# Nanobody substitutions at the interface with a Burkholderia cytoplasmic protein

The target was a cytoplasmic protein from Burkholderia, possibly a single domain of it.

Target sequence: MIADKQVASALNDMILQMGADLDRSLLTVQASCPESEFVAYREFVSQVMSTMLTDFMNPLYARHPDLKPPELT

Starting nanobody: DVQLVESGGGLVQPGGSLRLSCAASGRTFLLIIMGWFRQAPGKEREFIGAIFVISGVTYYALSEKGRFTISRDNSKNTLYLQMNSLRPEDTAVYYCAASLQFFSMLEGSPDYWGQGTLVTVSS

A model of the two together, with the target as the first chain:
Amino acid sequence: MIADKQVASALNDMILQMGADLDRSLLTVQASCPESEFVAYREFVSQVMSTMLTDFMNPLYARHPDLKPPELT
Amino acid sequence: DVQLVESGGGLVQPGGSLRLSCAASGRTFLLIIMGWFRQAPGKEREFIGAIFVISGVTYYALSEKGRFTISRDNSKNTLYLQMNSLRPEDTAVYYCAASLQFFSMLEGSPDYWGQGTLVTVSS
Repeated sequence: MIADKQVASALNDMILQMGADLDRSLLTVQASCPESEFVAYREFVSQVMSTMLTDFMNPLYARHPDLKPPELT
Repeated sequence: DVQLVESGGGLVQPGGSLRLSCAASGRTFLLIIMGWFRQAPGKEREFIGAIFVISGVTYYALSEKGRFTISRDNSKNTLYLQMNSLRPEDTAVYYCAASLQFFSMLEGSPDYWGQGTLVTVSS
């Protein structure tokens, strides 16, 4: 994945914020939308989060283990 | 609501293997992620790993590399923890957990907890 440590760190910060925003959006939809809309939205968010983890975060942390958040370790 | 029931705990010798199960029931369509924690006597609860319910993508705490494997049976709403090469320090109550939010799980604040199943590793 990204070799430059400074670039890797910046992208890591961005991806973690994206994950937090997605988590918060699930609560909003659950609270404000019909169950059928939440179920569909949950499937979308789950796919996005899984892709972020598999295709970027895991490879990034394999190259830069020190960037992995303590909560994720 | 969601209910989680763990099973499969017990006494095992060092070097042995054990598979824990967690059956989920109720409004399971609410769940994004399921995972395992453990708590040894006198210690804080420790995250082991998690699995995304829909995709099956797994994530593990760094300290648990290689000995523990998380899987899920899609048809049974059942989460598994396969534990190999067990050591006395693995003695703990093991908890199934489930959440609507990925980071809440990782921060140790999932929405649902099981009652726990005791694993004792002793000769």

Every structure and every effect on binding described here was a computational prediction, not a measurement.

## The CDR3 and CDR1 loops

The first design changed the binder's Phe102 to Tyr and Ser104 to Gly (numbered sequentially along the chain), and the modelled interface deteriorated sharply. In CDR3, Phe102 had rested against target Met49 while its backbone hydrogen-bonded to target Asp23, which Ser104 only grazed. The variant could not be placed reliably on the target. A hydroxyl in nonpolar surroundings or a loop loosened by glycine might have been responsible.

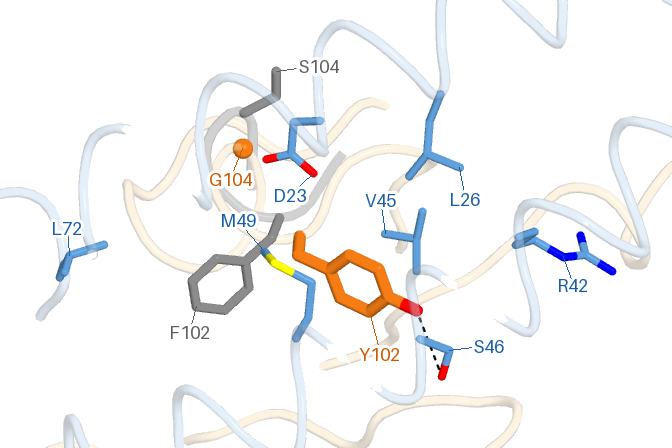
Phe102 to Tyr and Ser104 to Gly near target Asp23 and Met49, with old side chains in gray, new ones in orange and target residues in blue. Dashes in these pictures mark polar contacts in a single prediction; the text follows the consensus of the predictions, so the two can differ.

Changing the starting binder's Gln101 to Lys and Leu106 to Arg was expected to reduce affinity greatly. Gln101 had lain against target Asp23 and Leu27 and hydrogen-bonded to the Asp23 backbone, while Leu106 had touched target Glu71 and Leu72. Although both positions neighboured acidic residues, the positive side chains yielded no dependable binding geometry.

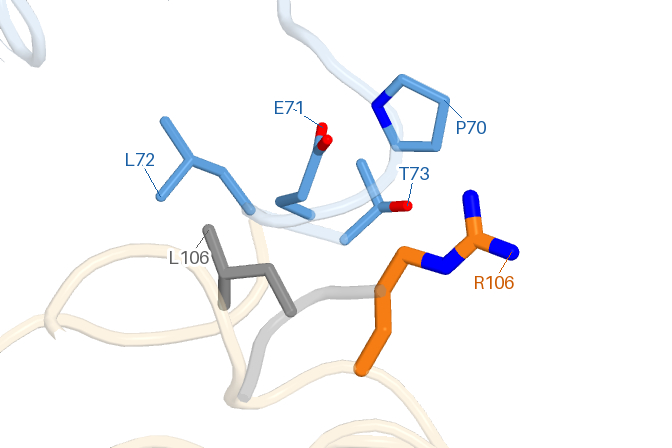
Leu106 to Arg beside target Pro70, Glu71, Leu72 and Thr73.

With Ile32 to Trp alone, in the binder's CDR1, the modelled interface deteriorated severely. Isoleucine had fitted against target Leu26 and Arg42, whereas the tryptophan variant had no well-defined position. The large indole ring probably needed more room than this site offered.

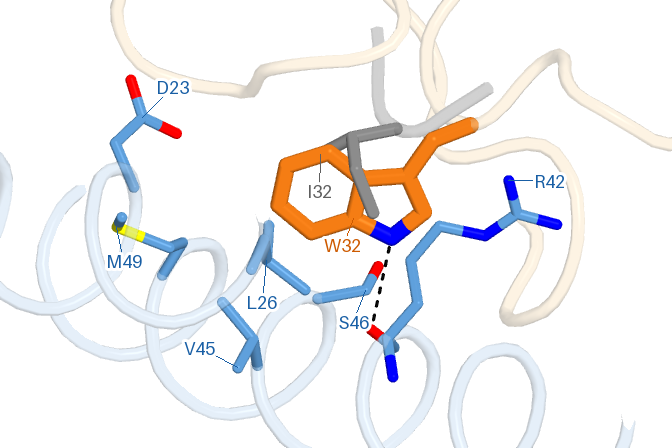
Ile32 to Trp among target Leu26, Arg42, Val45 and Ser46.

Pairing Phe29 to Ser with Gln101 to Lys in the binder was expected to reduce affinity. The Phe29 ring had covered target Glu35 and Val39, and its backbone had hydrogen-bonded to target Arg42. Serine offered little comparable surface, but with Gln101 also changed and the complex uncertain, the loss could not be assigned to either position.

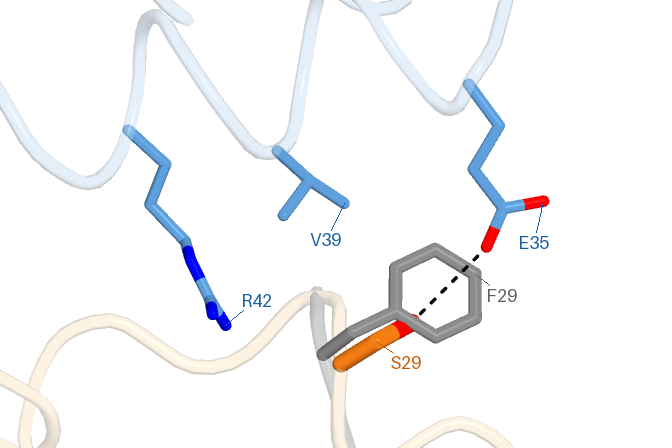
Phe29 to Ser next to target Glu35, Val39 and Arg42.

## CDR2 and the neighbouring CDR3 contacts

Changing the binder's Tyr59 to Phe left the modelled interface about as good as before, and the starting nanobody remained the best design so far. The ring kept its contacts with target Leu53 and Leu72 but lost the hydrogen bonds to target Lys68 and the Leu72 backbone. Elsewhere, binder Leu30 reached target Gln30. The hydroxyl seemed to add little, perhaps because water could satisfy its partners equally well.

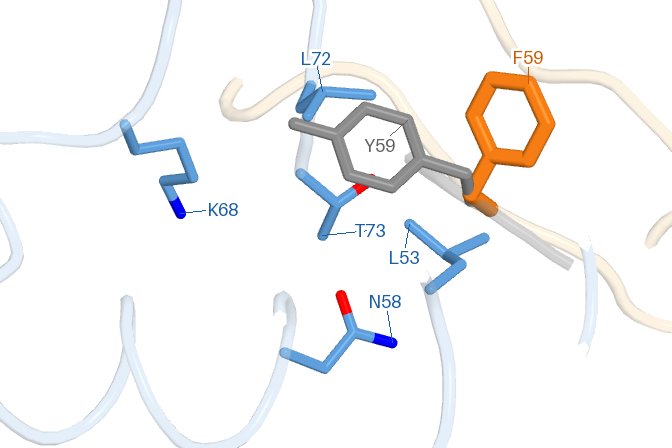
Tyr59 to Phe with target Leu53, Lys68 and Leu72.

Next door in the binder, Thr58 to Asn was expected to leave affinity essentially unchanged and was not kept. Threonine had only brushed target Leu53, and asparagine made no lasting contact. New packing elsewhere, including binder Ile32 against target Val45 and Ser46, brought no net benefit.

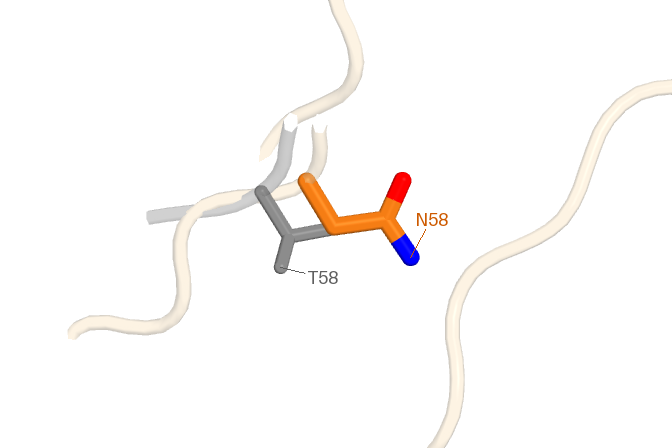
Thr58 to Asn, with no target residue close enough to be drawn.

The binder substitution Phe52 to Asn made the modelled interface deteriorate. Phenylalanine had leaned on target Met49 and Ser50, and without it no convincing complex emerged. A small polar amide was probably a poor replacement for a ring covering the greasy methionine.

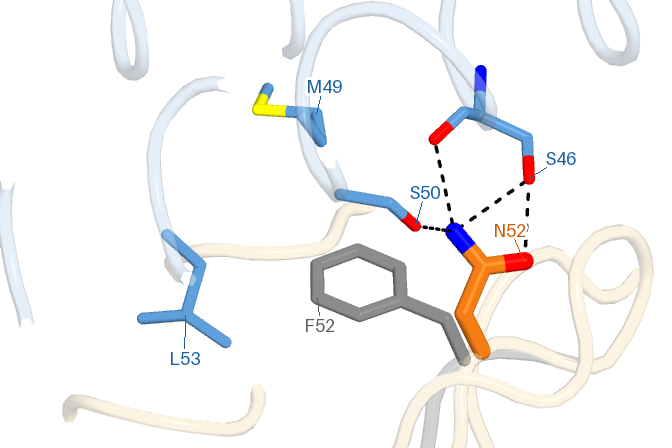
Phe52 to Asn facing target Ser46, Met49, Ser50 and Leu53.

A design combining the binder's Ser55 to Arg and Leu106 to Tyr was expected to reduce affinity. Ser55 had hydrogen-bonded to target Ser50, and Leu106 had sat against target Glu71 and Leu72. Either larger side chain might have crowded its site, but the predicted arrangement was too uncertain to tell.

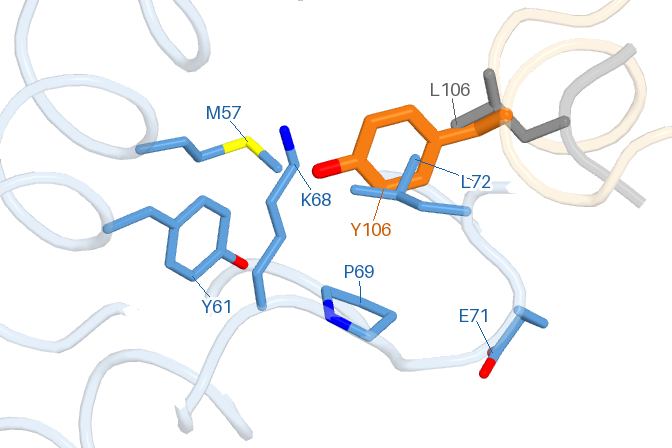
Leu106 to Tyr near target Tyr61, Lys68, Glu71 and Leu72.

When the binder's Gln101 to Lys was tested by itself, the modelled interface deteriorated sharply. No trustworthy placement remained, which suggested that lysine could not reproduce the way glutamine bonded to the backbone of target Asp23 while lying against target Leu27. This substitution alone was enough for a loss like that seen when it accompanied Leu106 to Arg. The contacts did not explain why its pairing with Phe29 to Ser had been milder.

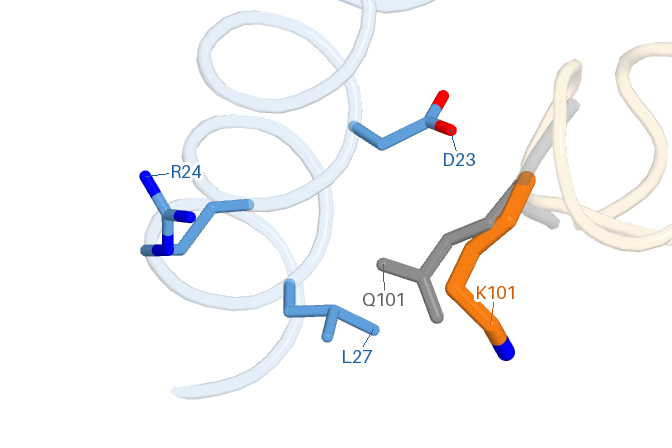
Gln101 to Lys beside target Asp23, Arg24 and Leu27.

Together, Tyr59 to Val and Phe102 to Asn in the binder were expected to reduce affinity substantially. They removed the rings that had met target Leu53 and Leu72 at one site and target Met49 at the other, and the nanobody found no clear orientation. Lost hydrophobic packing was a likely cause, although each ring's share remained unknown.

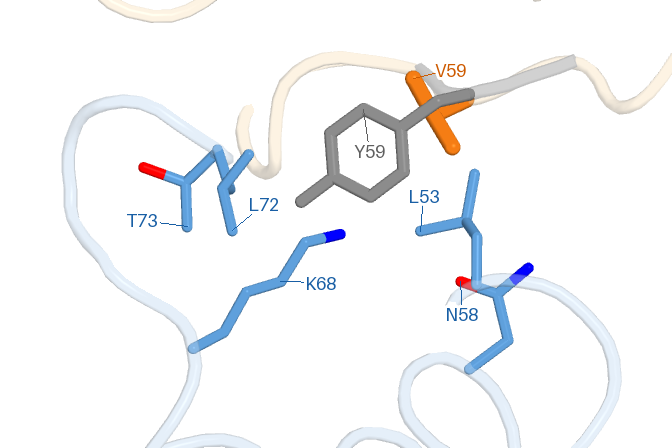
Tyr59 to Val, laid onto the earlier design's pose, near target Leu53, Lys68 and Leu72.

The next design changed the binder's Phe52 to Tyr and Leu100 to Ile, and the modelled interface deteriorated greatly. Phe52 had contacted target Met49 and Ser50, and Leu100 had contacted target Gln30 and Phe38, but the replacements could not be located with confidence. Even an added hydroxyl or a shifted branch point might have upset a close fit.

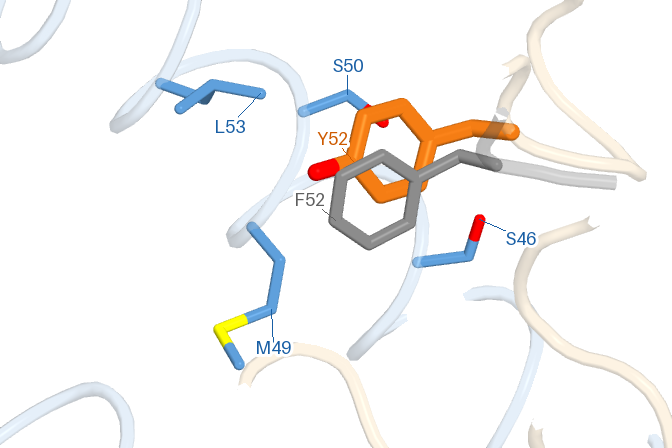
Phe52 to Tyr opposite target Ser46, Met49, Ser50 and Leu53.

## The target helix around Arg42, Ser46 and Ser50

Ser55 to Thr, made alone in the starting binder, was expected to enhance affinity greatly. Threonine kept the hydrogen bond to target Ser50 and added packing against target Ser46, Gln47 and Ser50, while binder Leu30 gained contact with target Gln30. The extra methyl group apparently filled space along the helix without sacrificing the hydroxyl. This became the best design so far.

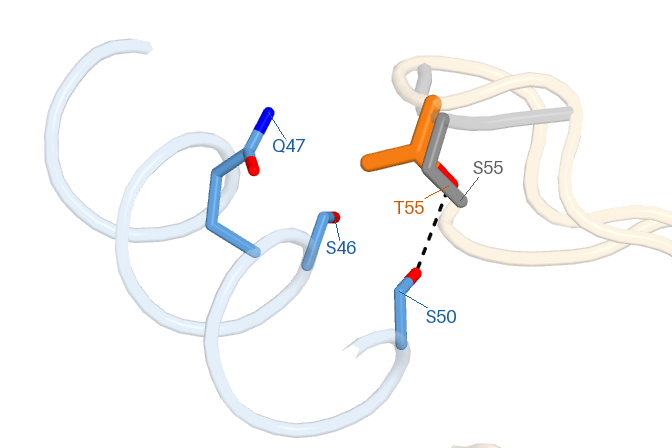
Ser55 to Thr against target Ser46, Gln47 and Ser50.

On that background, the binder received Ile32 to Ser and Val57 to Ser, and the modelled interface improved. Ser32 only skimmed target Leu26 and Arg42, where isoleucine had packed. Ser57 exchanged valine's contacts with target Ser50 and Thr54 for a hydrogen bond to Ser50. Nearby, binder Phe52 gained packing against target Ser50 and Leu53, although binder Thr55 lost its contact with target Ser46. Less crowding at position 32 or a better polar match at 57 could have helped, and both substitutions were carried forward.

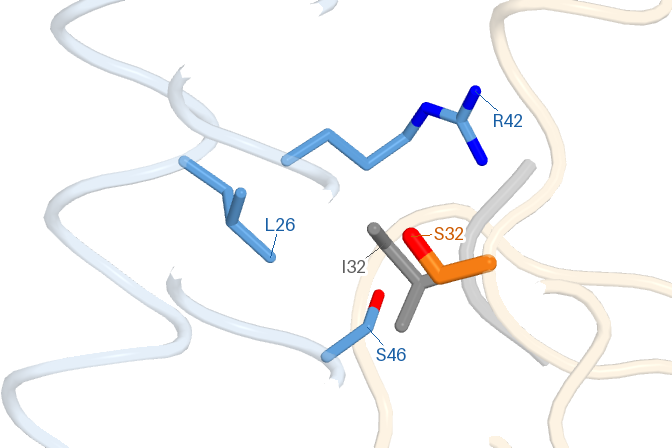
Ile32 to Ser near target Leu26, Arg42 and Ser46.

Adding Ser32 to Asp and Ile54 to Ser to this binder was expected to enhance affinity further. Asp32 settled against target Arg42 and hydrogen-bonded to target Ser46. Its charge may have suited the arginine, although no salt bridge appeared between them. Ser54 made only glancing contact with target Ser46, whereas isoleucine had pressed against both that residue and target Glu43.

The nanobody also shifted, so that its Arg27 formed a salt bridge with target Glu35 and its Leu31 lost a backbone hydrogen bond to target Arg42. Neither substitution could be credited separately, and both joined the best design so far.

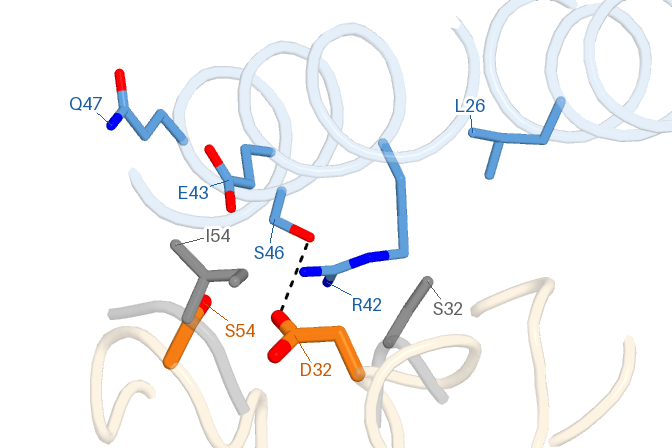
Ile54 to Ser and Ser32 to Asp along target Arg42, Glu43 and Ser46.

With the binder's Asp32 to Gln and Leu100 to Arg, the modelled interface deteriorated. Gln32 hydrogen-bonded to target Asp23, giving up the contacts with target Arg42 and Ser46. Leu100 had nestled among target Leu26, Phe38 and Arg42, whereas arginine lay against target Leu27 and bonded to target Gln30. The salt bridge from binder Arg27 also disappeared. The new hydrogen bonds apparently did not repay these losses, and the pair was dropped.

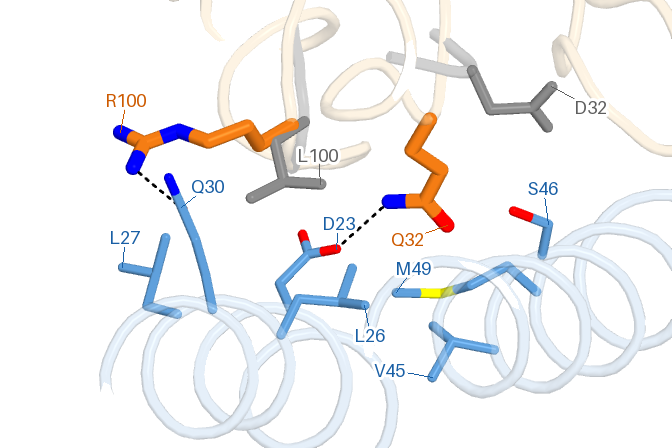
Leu100 to Arg and Asp32 to Gln with target Asp23, Leu27, Gln30 and Ser46.

Changing the binder's Ser54 to His and Thr58 to Phe was expected to reduce affinity. Histidine reached target Arg42, touching it and forming a hydrogen bond. However, Phe58 lost threonine's backbone hydrogen bond to target Asn58 and made only faint contact with that residue and target Leu53. Binder Arg27 lost its salt bridge, and binder Leu30 left target Phe38. The added bulk may have disturbed how the loops sat on the target.

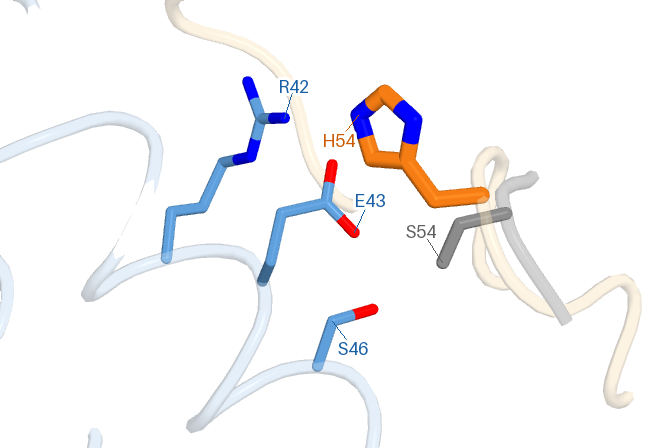
Ser54 to His beside target Arg42, Glu43 and Ser46.

## The CDR3 tip and the interface edges

When Gln101 to Lys was combined with Phe103 to Pro in the binder, the modelled interface deteriorated severely. Gln101 had engaged target Asp23 and Leu27, while Phe103 had spread across target Leu16, Gly19, Ala20, Asp23 and Met49, its backbone hydrogen-bonded to Asp23. The variant had no reliable position on the target. Proline offered neither an aromatic surface nor a backbone NH, but its own cost was unclear because lysine alone had already been very damaging.

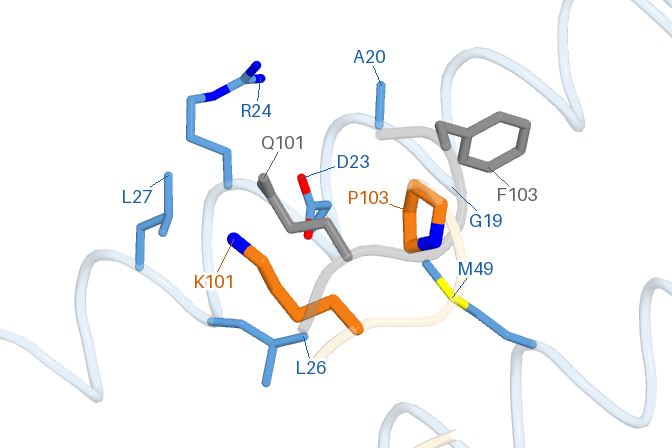
Phe103 to Pro and Gln101 to Lys near target Gly19, Ala20, Asp23, Leu27 and Met49.

A binder carrying Ser54 to Glu and Phe102 to Glu was expected to have greatly reduced affinity. Glu54 made more contact than serine, lying against target Glu43 and Ser46, but it put two negative charges side by side. Glu102 kept the backbone hydrogen bond to target Asp23 and still touched target Met49, though no longer target Leu53. Binder Phe52 also lost its packing against target Ser46 and Met49, and the salt bridge from binder Arg27 broke. Repulsion at one site and a charge in hydrophobic surroundings at the other were both plausible causes.

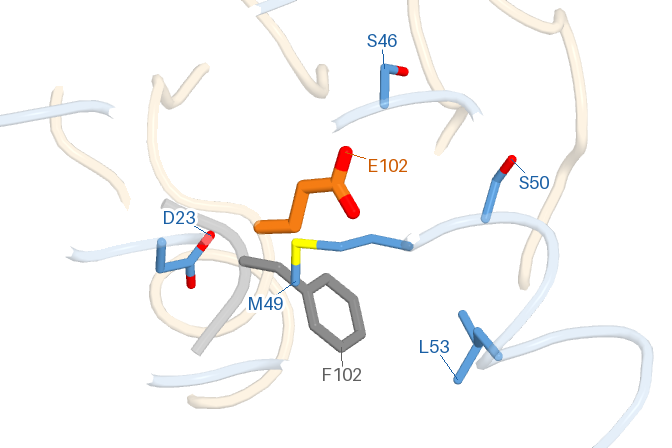
Phe102 to Glu among target Asp23, Met49 and Leu53.

After the binder substitutions Leu30 to Asp and Leu106 to Gly, the modelled interface deteriorated sharply. Leu30 had rested on target Glu35 and Phe38, whereas aspartate scarcely reached target Phe38 and Arg42. Leu106 had only grazed target Pro70, and glycine gained a hydrogen bond between its backbone and that of target Glu71. In CDR1, binder Arg27 lost its salt bridge and binder Phe29 left target Val39. An acid in place of leucine may have loosened this edge, although glycine could also have unsettled CDR3.

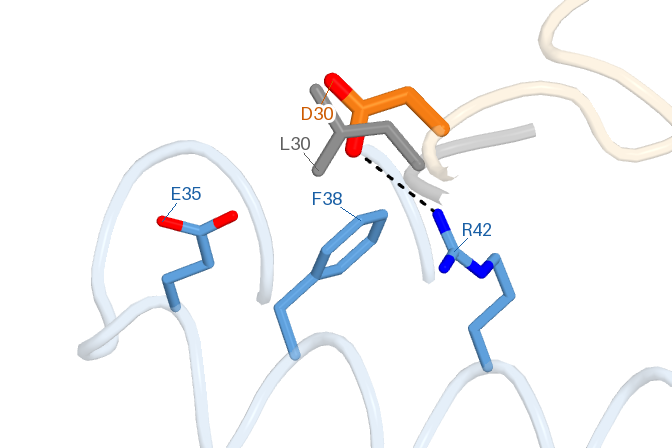
Leu30 to Asp beside target Glu35, Phe38 and Arg42.

## The whole interface

The best design overall differed from the starting nanobody by Ile32 to Asp, Ile54 to Ser, Ser55 to Thr and Val57 to Ser. Together these were expected to enhance affinity greatly, and the interface was predicted with confidence.

Final nanobody: DVQLVESGGGLVQPGGSLRLSCAASGRTFLLDIMGWFRQAPGKEREFIGAIFVSTGSTYYALSEKGRFTISRDNSKNTLYLQMNSLRPEDTAVYYCAASLQFFSMLEGSPDYWGQGTLVTVSS

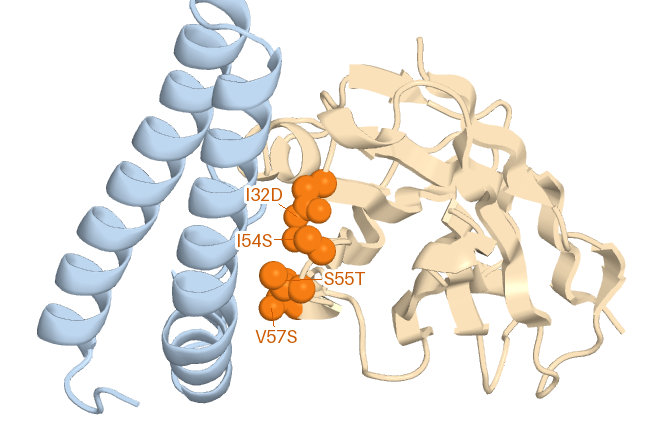
The whole final complex, with the target in pale blue, the binder in pale orange and the side chains that differ from the start as orange spheres.

The predictions favoured a binder with a hydrophobic centre: Phe52 and Phe102 over target Met49 and Leu53, Phe103 beside target Gly19 and Ala20, and Leu100 against target Leu26 and Phe38. Binder Gln101 and the backbone of the next two residues held target Asp23. At the edges, binder Phe29 and Leu30 covered target Glu35, Phe38 and Val39, binder Arg27 paired with that glutamate, and position 59 accepted either Tyr or Phe.

Along target Arg42 to Thr54, the predictions preferred short polar side chains. The clearest case was binder Thr55, while Asp32, Ser54 and Ser57 were supported only by paired substitutions. The firmest things to avoid in the binder were Trp at 32, Asn at 52 and Lys at 101. Less certainly, the paired designs argued against an acid next to target Glu43, bulky residues at binder positions 54, 55 and 58, and polar or charged replacements for the hydrophobic contacts.